Designing a minibinder for a Sphingomonas PqqD family protein

The surface covered by the binder has two parts: a group of strands with exposed methionines and other nonpolar side chains, and a neighboring pocket between helices. The target is a PqqD family protein from an unclassified Sphingomonas, possibly a single domain of it, and the binder is an 88-residue miniprotein.

Target sequence: MNDMTLDDGSMIARNEALVAAQVGDQAMLMDLDSGAMFQLNRTGARIWELVETPCTLADLIAALERGFPGGGDTLRDDVVAFVAQMRETGLLEISA

Starting binder: KKKKKKERFIFGYIYLEPGGFYFFLDLDDDIDEDDLEIARKLLKKLLPVVEKYYRENGYSKKYKILIENLKEYLDFIDIILAKLKKKQ

In silico complex, binder last:
């Protein structure tokens, strides 16, 4: 287990101070407090959709495996890295 | 050499803030003209959402600043797109 980031029971939720827009399968988020903006590609936008309601990291990974079955062994590590970046930038809140 | 983006296996985002552009791409390619065109469309859709918050929150200066920043980002993207299109 990679204990430097997240574990399977970690609860992932959207930061409520964000607004969003969408074009096709991409999204743009804005942090209303900082003005920072993030354009998410198709796969990042899918993560955003999946955390519309709080979910665990395990549930998020399972949902992504169903939607992107070619993700292979690296999917978990890629998701953990991306979610950690979204936490660092204020897009997501993570709790044990 | 480089292939078309394989969105299935790469999670990424483009980070924008006043005074510059920060790109956090977990993709095979550098950001290109198509990515910036999508960003421009997204920002144009986001602008009225923030304007609604501005009106609904008493015309707060906080949201007015966000609106001004959004318009500035759109101007920056138009400049970059013009430069990229000249290279074609």
């Amino acid at each position: 287990m990679n204990d430097m980031t997240l574990d399977d029971g970690s609860m992932i939720a959207r930061n409520e101070a964000l607004v969003a827009a969408q074009v096709g399968d991409q999204a743009m988020l804005m942090d209303l407090d900082s003005g920072a903006m993030f354009q998410l590609n198709r796969t990042g936008a899918r993560i955003w959709e999946l955390v519309e309601t709080p979910c665990t990291l395990a549930d998020l990974i399972a949902a992504l495996e169903r939607g992107f079955p070619g993700g292979g062994d690296t999917l978990r590590d890629d998701v953990v890295a991306f979610v950690a970046q979204m936490r660092e930038t204020g897009l997501l809140e993570i709790s044990a | 050499k480089k292939k078309k983006k394989k969105e299935r296996f790469i999670f990424g985002y483009i980070y924008l803030e006043p005074g510059g552009f920060y790109f956090f791409l977990d993709l095979d390619d550098d950001i290109d003209e198509d990515d910036l065109e999508i960003a421009r469309k997204l920002l144009k859709k986001l602008l009225p959402v923030v304007e609604k918050y501005y009106r609904e929150n008493g015309y707060s200066k906080k949201y007015k600043i966000l609106i001004e920043n959004l318009k500035e980002y759109l101007d920056f993207i138009d400049i970059i797109l013009a430069k990229l299109k000249k290279k074609q």

Every structure and binding effect described here is computed rather than measured. Each candidate is built on, and compared with, the incumbent, the best design so far. Residues belong to the binder unless marked as the target's.

At the start, F11 in the binder's first strand occupies the pocket, among target T43, I47, L75, D78, V79 and F82. The binder's first two helices lie across the target's strands and nearby loops.

1. For binding to the target, F9L is predicted to be inconsequential. In the loop before the first strand, F9 rests on target G71. Leucine keeps that contact and adds target T43 and F68, while the backbone hydrogen bond between D35 and target Q39 disappears. In this pose either nonpolar side chain seems adequate, and the incumbent stays.

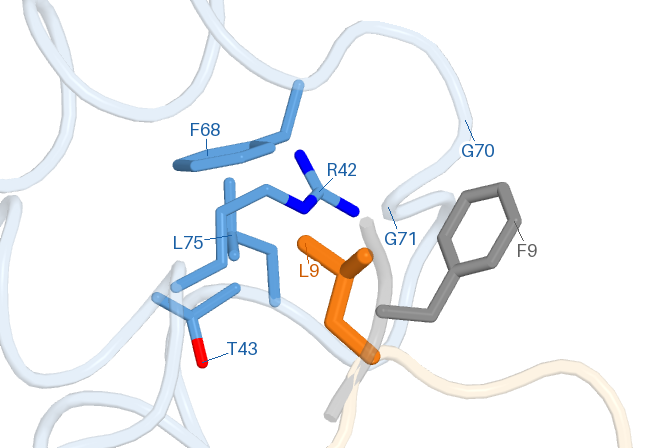
F9L near target T43, F68 and G71, with the old side chain gray, the new one orange and target residues blue, as in all close-ups. The close-ups each come from a single predicted structure, whose polar contacts are dashed; the discussion ignores those that don't recur across predictions.

2. Adding Y53E/L70D to the binder is expected to make binding much weaker. Y53 in the first helix covers target V19 and L32, and L70 in the second covers target M30 and M37. The candidate has no reliable bound pose. Carboxylates are costly to bury against nonpolar groups, a likely explanation, though the two mutations cannot be separated.

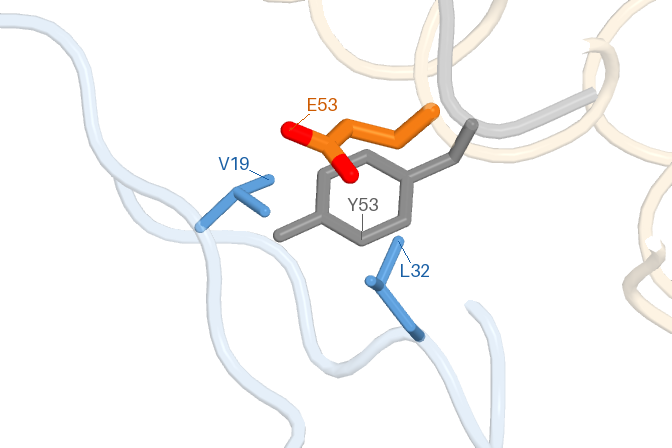
Y53E beside target V19 and L32.

3. For this binder, K5R/I10Y/F11N/G12L helps predicted binding, and the candidate becomes the incumbent. The pose shifts, and F9 takes over the pocket from F11. Where I10 and G12 made backbone hydrogen bonds around target N41, N11 and L12 now pair with the backbone of target Q39. N11 also hydrogen-bonds to target Q26, Y10 lies against target F38, L40 and F82, and R8 gains a salt bridge to target D78. Position 5 makes no lasting contact either way. The new strand alignment plausibly explains the gain, but no single mutation can claim it.

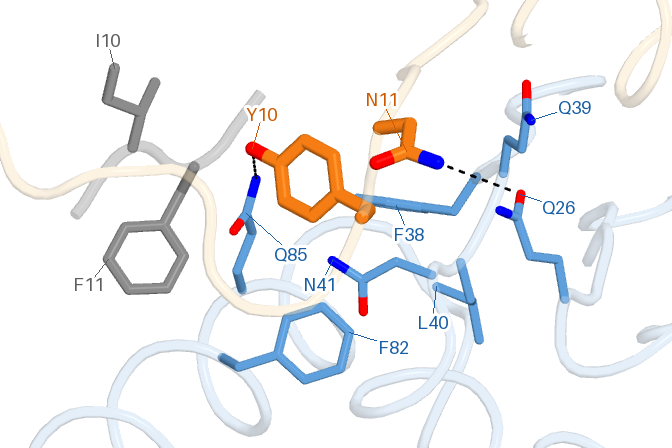
F11N and I10Y, with the old binder laid onto the new pose, near target Q26, F38, Q39, L40 and F82.

4. For binding to the target, F9A/K41F is predicted to be very harmful. F9 now sits among target T43, I47, D78, V79 and F82, while K41 in the first helix leans on target V23. No dependable pose emerges. Alanine would leave the pocket largely empty, although K41F may contribute too.

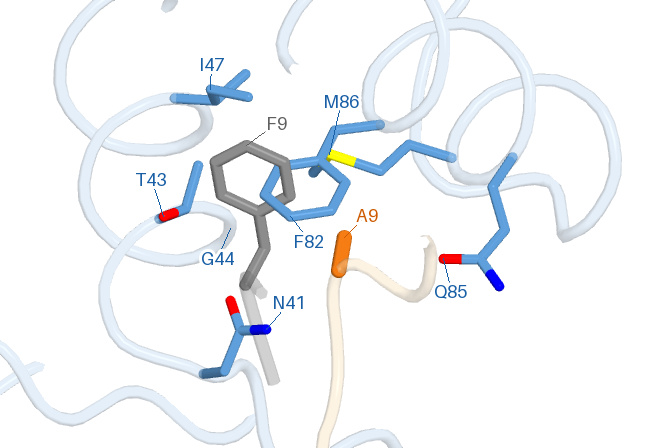
F9A with target T43, I47 and F82.

5. Adding E7P/L46M to the binder should make predicted binding weaker. E7 has no regular partner, and proline only grazes target N41. In the first helix, methionine keeps L46's contacts with target V19, A20 and M30, trading target A21 for M28 and L29. L66 loses target M30 as V50 gains it. These exchanges do not clearly explain the decline.

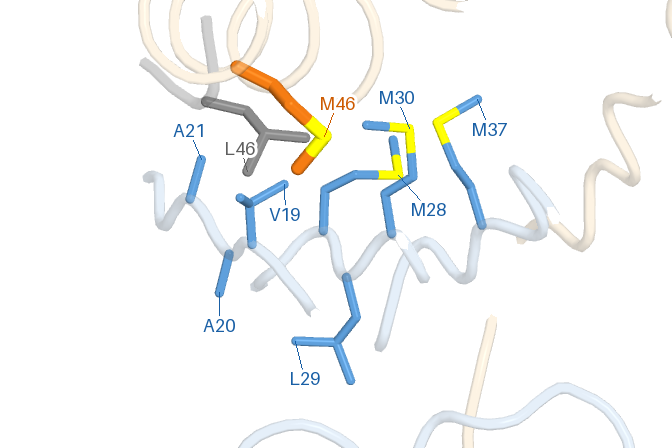
L46M among target V19, A20, A21, M28 and M30.

6. For this binder, R5M/I38V/L42I/L66V greatly hinders predicted binding. R5 is not a steady contact, but I38 touches target Q26, L42 nestles among target A21, Q22, V23, A27, M28 and Q39, and L66 covers target M30 and L32. The model cannot place the candidate with confidence. Shortening or rebranching several helical side chains at once probably spoils their fit.

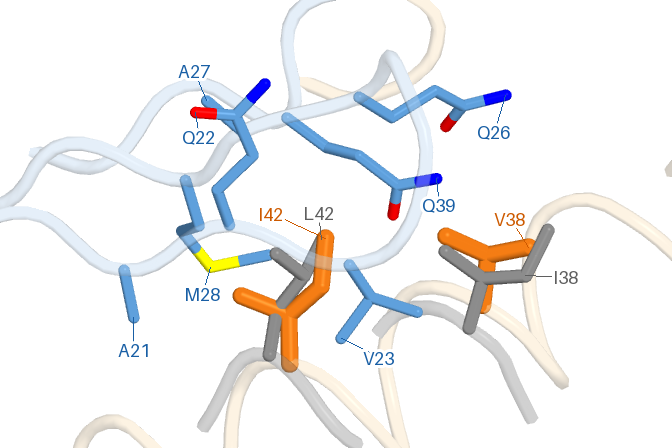
L42I and I38V near target A21, V23, Q26 and M28.

7. For binding to the target, R8N/L66I is computed to be harmful. Asparagine preserves R8's backbone hydrogen bond to target N41 but loses the salt bridge to target D78 and the hydrogen bond to target T74. Isoleucine only brushes target M30 and L32, which L66 covered. Either the lost charge or the looser packing could be responsible.

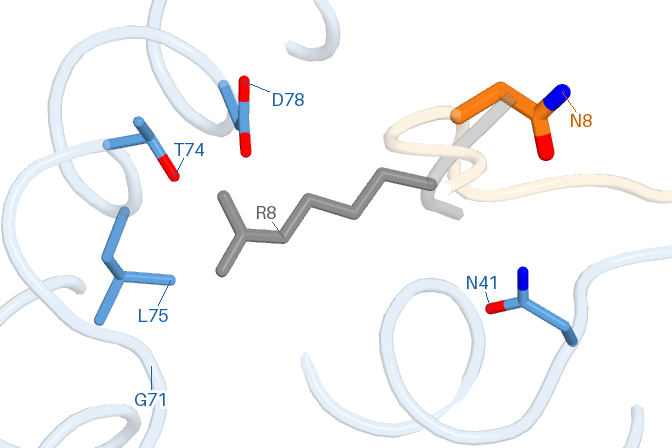
R8N near target N41, T74 and D78.

8. Adding F9M to the binder is expected to make binding weaker. Methionine keeps the backbone pairing with target N41 but leaves the pocket for target Q85 and M86. R8 also loses its salt bridge, and Y10 loses target F82. Since this mutation comes alone, it suggests that a flexible chain anchors the loop less well than a rigid ring.

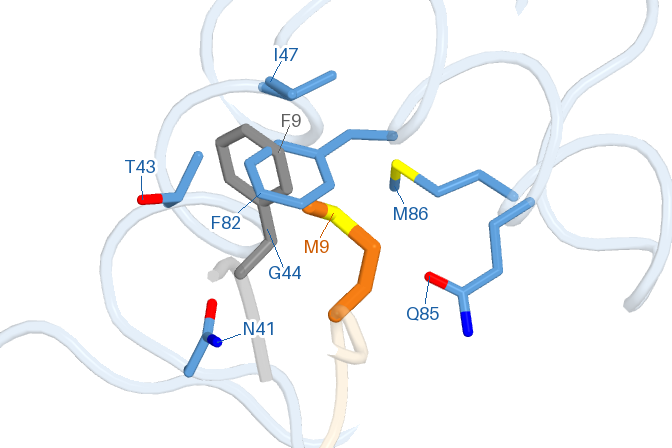
F9M with target T43, I47, F82, Q85 and M86.

9. For this binder, K41Q/Y53L helps predicted binding, and both mutations carry forward. In the first helix, Q41 rests on target V23 as lysine did, and L53 on target L32 as tyrosine did. K62 gains packing against target L32. A compact nonpolar residue may suit that spot, but such similar contacts leave the cause uncertain.

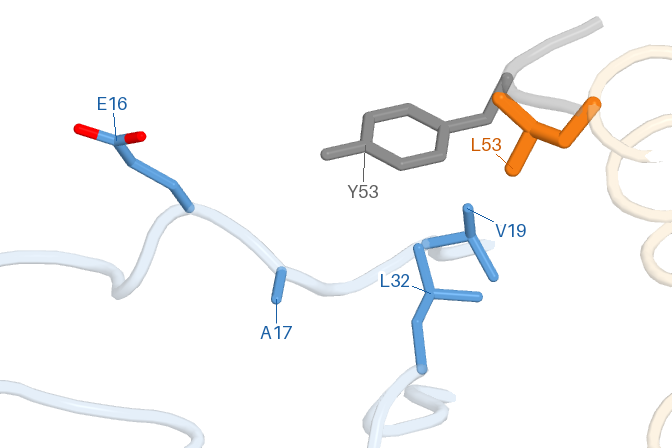
Y53L near target V19 and L32.

10. For binding to the target, R8P/L42M/L46M/V50L is predicted to be harmful. Proline gives up R8's interactions with target N41 and D78. Both methionines retain the leucines' contacts and add others, and L50 settles on target M30, which valine hardly reached, although L70 loses target M37. The extra packing apparently fails to offset the losses.

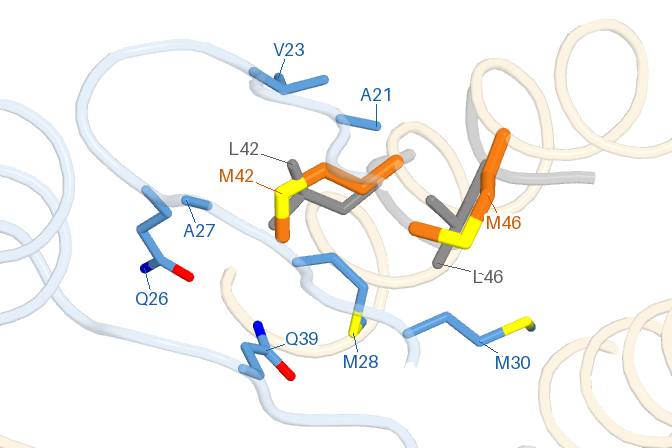
L42M and L46M near target A21, V23, M28 and M30.

11. Adding E7R to the binder should make predicted binding tighter, giving a new incumbent. Glutamate had no steady partner in this loop, and arginine merely skims target N41. Its neighbors gain more: R8 packs against target G71, and Y10 contacts and hydrogen-bonds to target Q85. The effect looks indirect, perhaps because positive charge suits a loop lying near target D78.

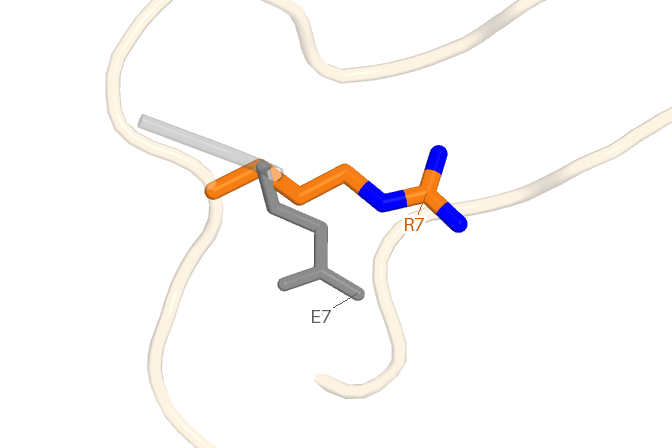
E7R, with no target residue close enough to be drawn.

12. For this binder, N11E greatly hinders predicted binding. Glutamate keeps the backbone pairing with target Q39 but swaps the hydrogen bond to target Q26 for one to target N41, and Y10 loses packing against target Q85. Asparagine's neutral amide can both donate and accept hydrogen bonds, and probably fits here better than a longer, charged side chain.

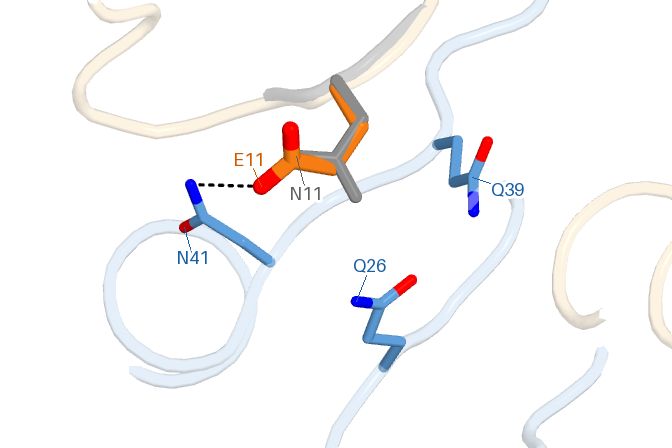
N11E among target Q26, Q39 and N41.

13. For binding to the target, N11E/L42S is computed to be very harmful. E11 again misses target Q26. Serine retains only target M28 from L42's broad patch, and R8 loses target G71 and T74. N11E alone already brings a large predicted loss, so serine's share is unclear.

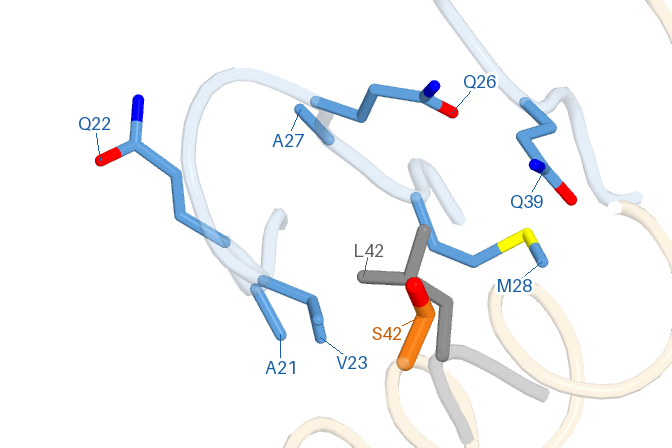
L42S with target A21, Q22, V23, A27 and M28.

14. Adding F9M/N11K/Y15D/L70I to the binder is expected to make binding much weaker. Methionine stays in the pocket this time, but K11 loses the bond to target Q26, I70 loses target M37, and R8 loses target G71 and T74. Y15 scarcely met target A36, and aspartate finds no stable partner. Blame cannot be assigned, though neither charge tried at position 11 preserves asparagine's hydrogen bond.

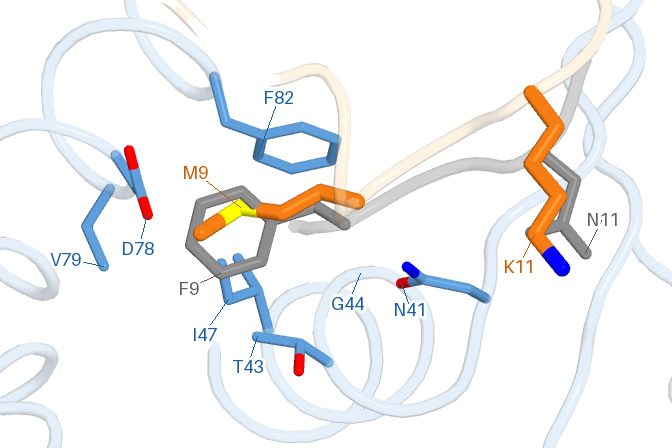
F9M and N11K near target N41, T43, I47 and F82.

15. For this binder, F9Y/Y13K/A39V/L66K greatly hinders predicted binding. Beforehand, F9 fills the pocket, Y13 lies on target F38, A39 is just within reach of target M28 and Q39, and L66 covers target M30 and L32. Afterward there is no trustworthy pose. Introducing a hydroxyl and two charges at largely nonpolar contacts is a plausible cause.

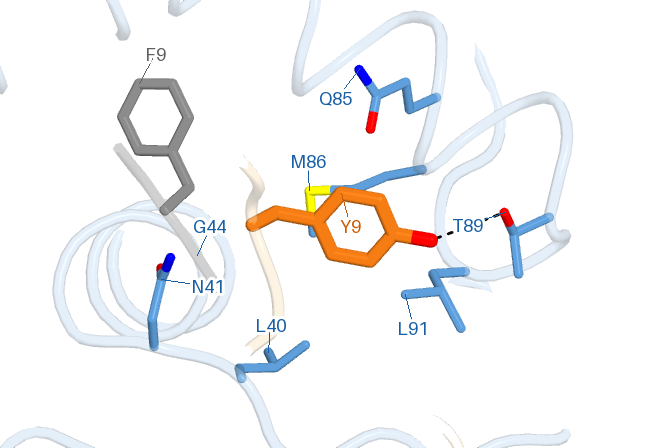
F9Y near target L40, G44, Q85 and M86.

16. For binding to the target, K2R/L42S is predicted to be harmful. Position 2 has no steady contact with either side chain. S42 keeps target M28 and hydrogen-bonds to target Q39, but abandons target A21, Q22, V23 and A27. The lost packing is the likelier cause, and the new polar bond does not appear to repay it.

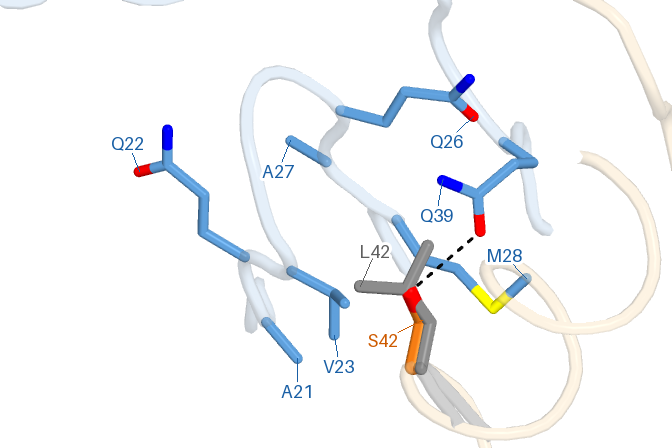
L42S near target A21, V23, M28 and Q39.

17. Adding F9M/N69K to the binder should make predicted binding much weaker. Position 69, in the second helix, has no regular partner before or after. M9 touches target T43, D78 and F82 but misses target G44, I47 and V79, which the ring reached. R7 gains a salt bridge to target D78 while R8 loses target G71 and T74. A poorly filled pocket is consistent with candidate 8.

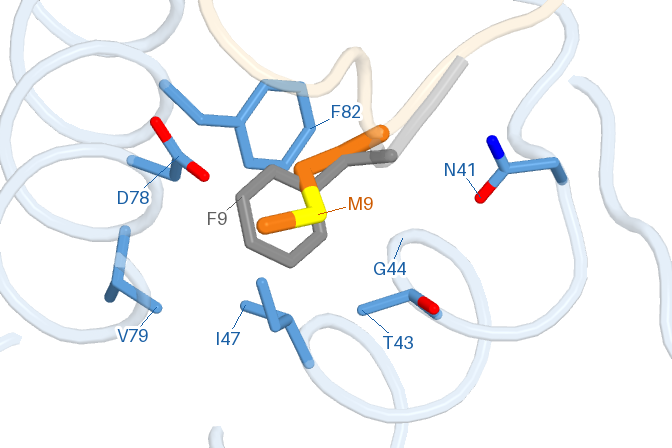
F9M among target T43, G44, I47, V79 and F82.

18. For this binder, F9I/Y10F greatly hinders predicted binding. I9 loses the pocket and the backbone pairing, only grazing target N41 and D78. F10 lacks the hydroxyl that could bond to target Q85 and also leaves target F38, L40 and F82. With R8 losing target G71 and L75, much of the loop seems to disengage.

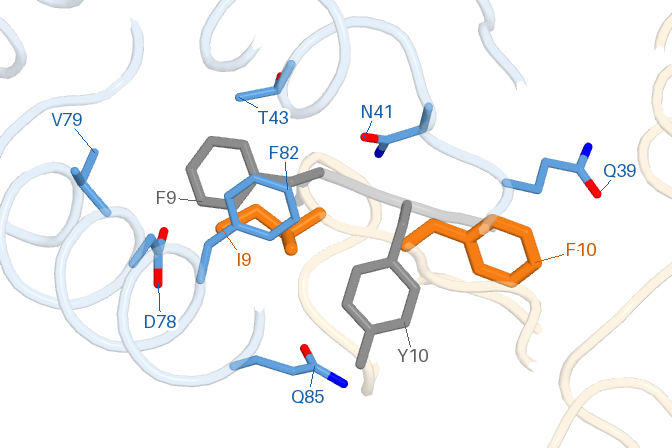
F9I and Y10F near target N41, D78, F82 and Q85.

19. For binding to the target, R8K/F9N/N11H/K62M is computed to be very harmful. These mutations alter R8's polar network, the pocket ring, the amide facing target Q26, and K62's salt bridge from the second helix to target D33. The candidate finds no convincing pose. A small polar residue in the pocket is one suspect among several.

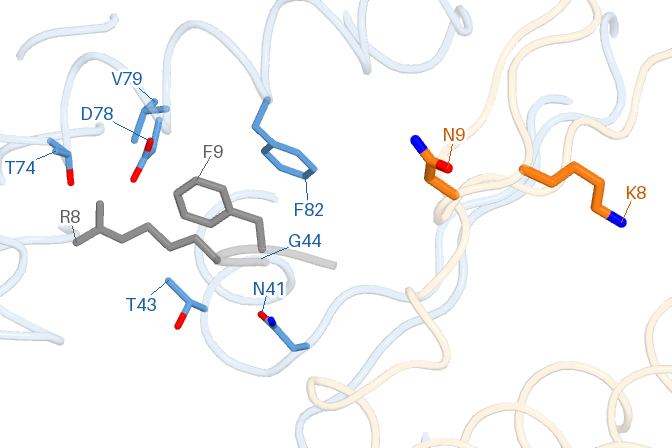
F9N and R8K, with the variant laid onto the earlier pose, near target T43, T74, D78 and F82.

The best design is candidate 11, which carries K5R/E7R/I10Y/F11N/G12L/K41Q/Y53L. It is predicted to bind far better than the starting binder, with a confidently modelled interface.

Final binder: KKKKRKRRFYNLYIYLEPGGFYFFLDLDDDIDEDDLEIARQLLKKLLPVVEKLYRENGYSKKYKILIENLKEYLDFIDIILAKLKKKQ

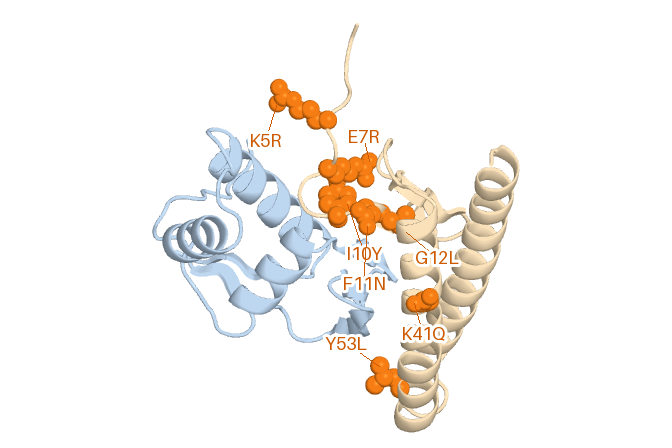
The final complex, with the target pale blue, the binder pale orange and side chains that differ from the start as orange spheres.

The predictions favor a binder that holds both the helical pocket and the strand surface. In the final pose, the pocket takes phenylalanine at position 9, flanked by R8, which pairs with target D78, and Y10, which covers target F82 and bonds to target Q85. Arginine is preferred to glutamate at position 7. The backbone from F9 to I14 pairs with target N41, Q39 and M37, while the neutral amide of N11 meets target Q26.

On the strand surface, the models favor leucines at 42, 46, 53, 66 and 70 over target V19, A21, V23, M28, M30, L32 and M37, with K62 beside target D33, although the evidence here comes from combined mutations. They argue against methionine or small residues in the pocket, charge at position 11, and polar or shortened side chains on the nonpolar faces of the binder's helices.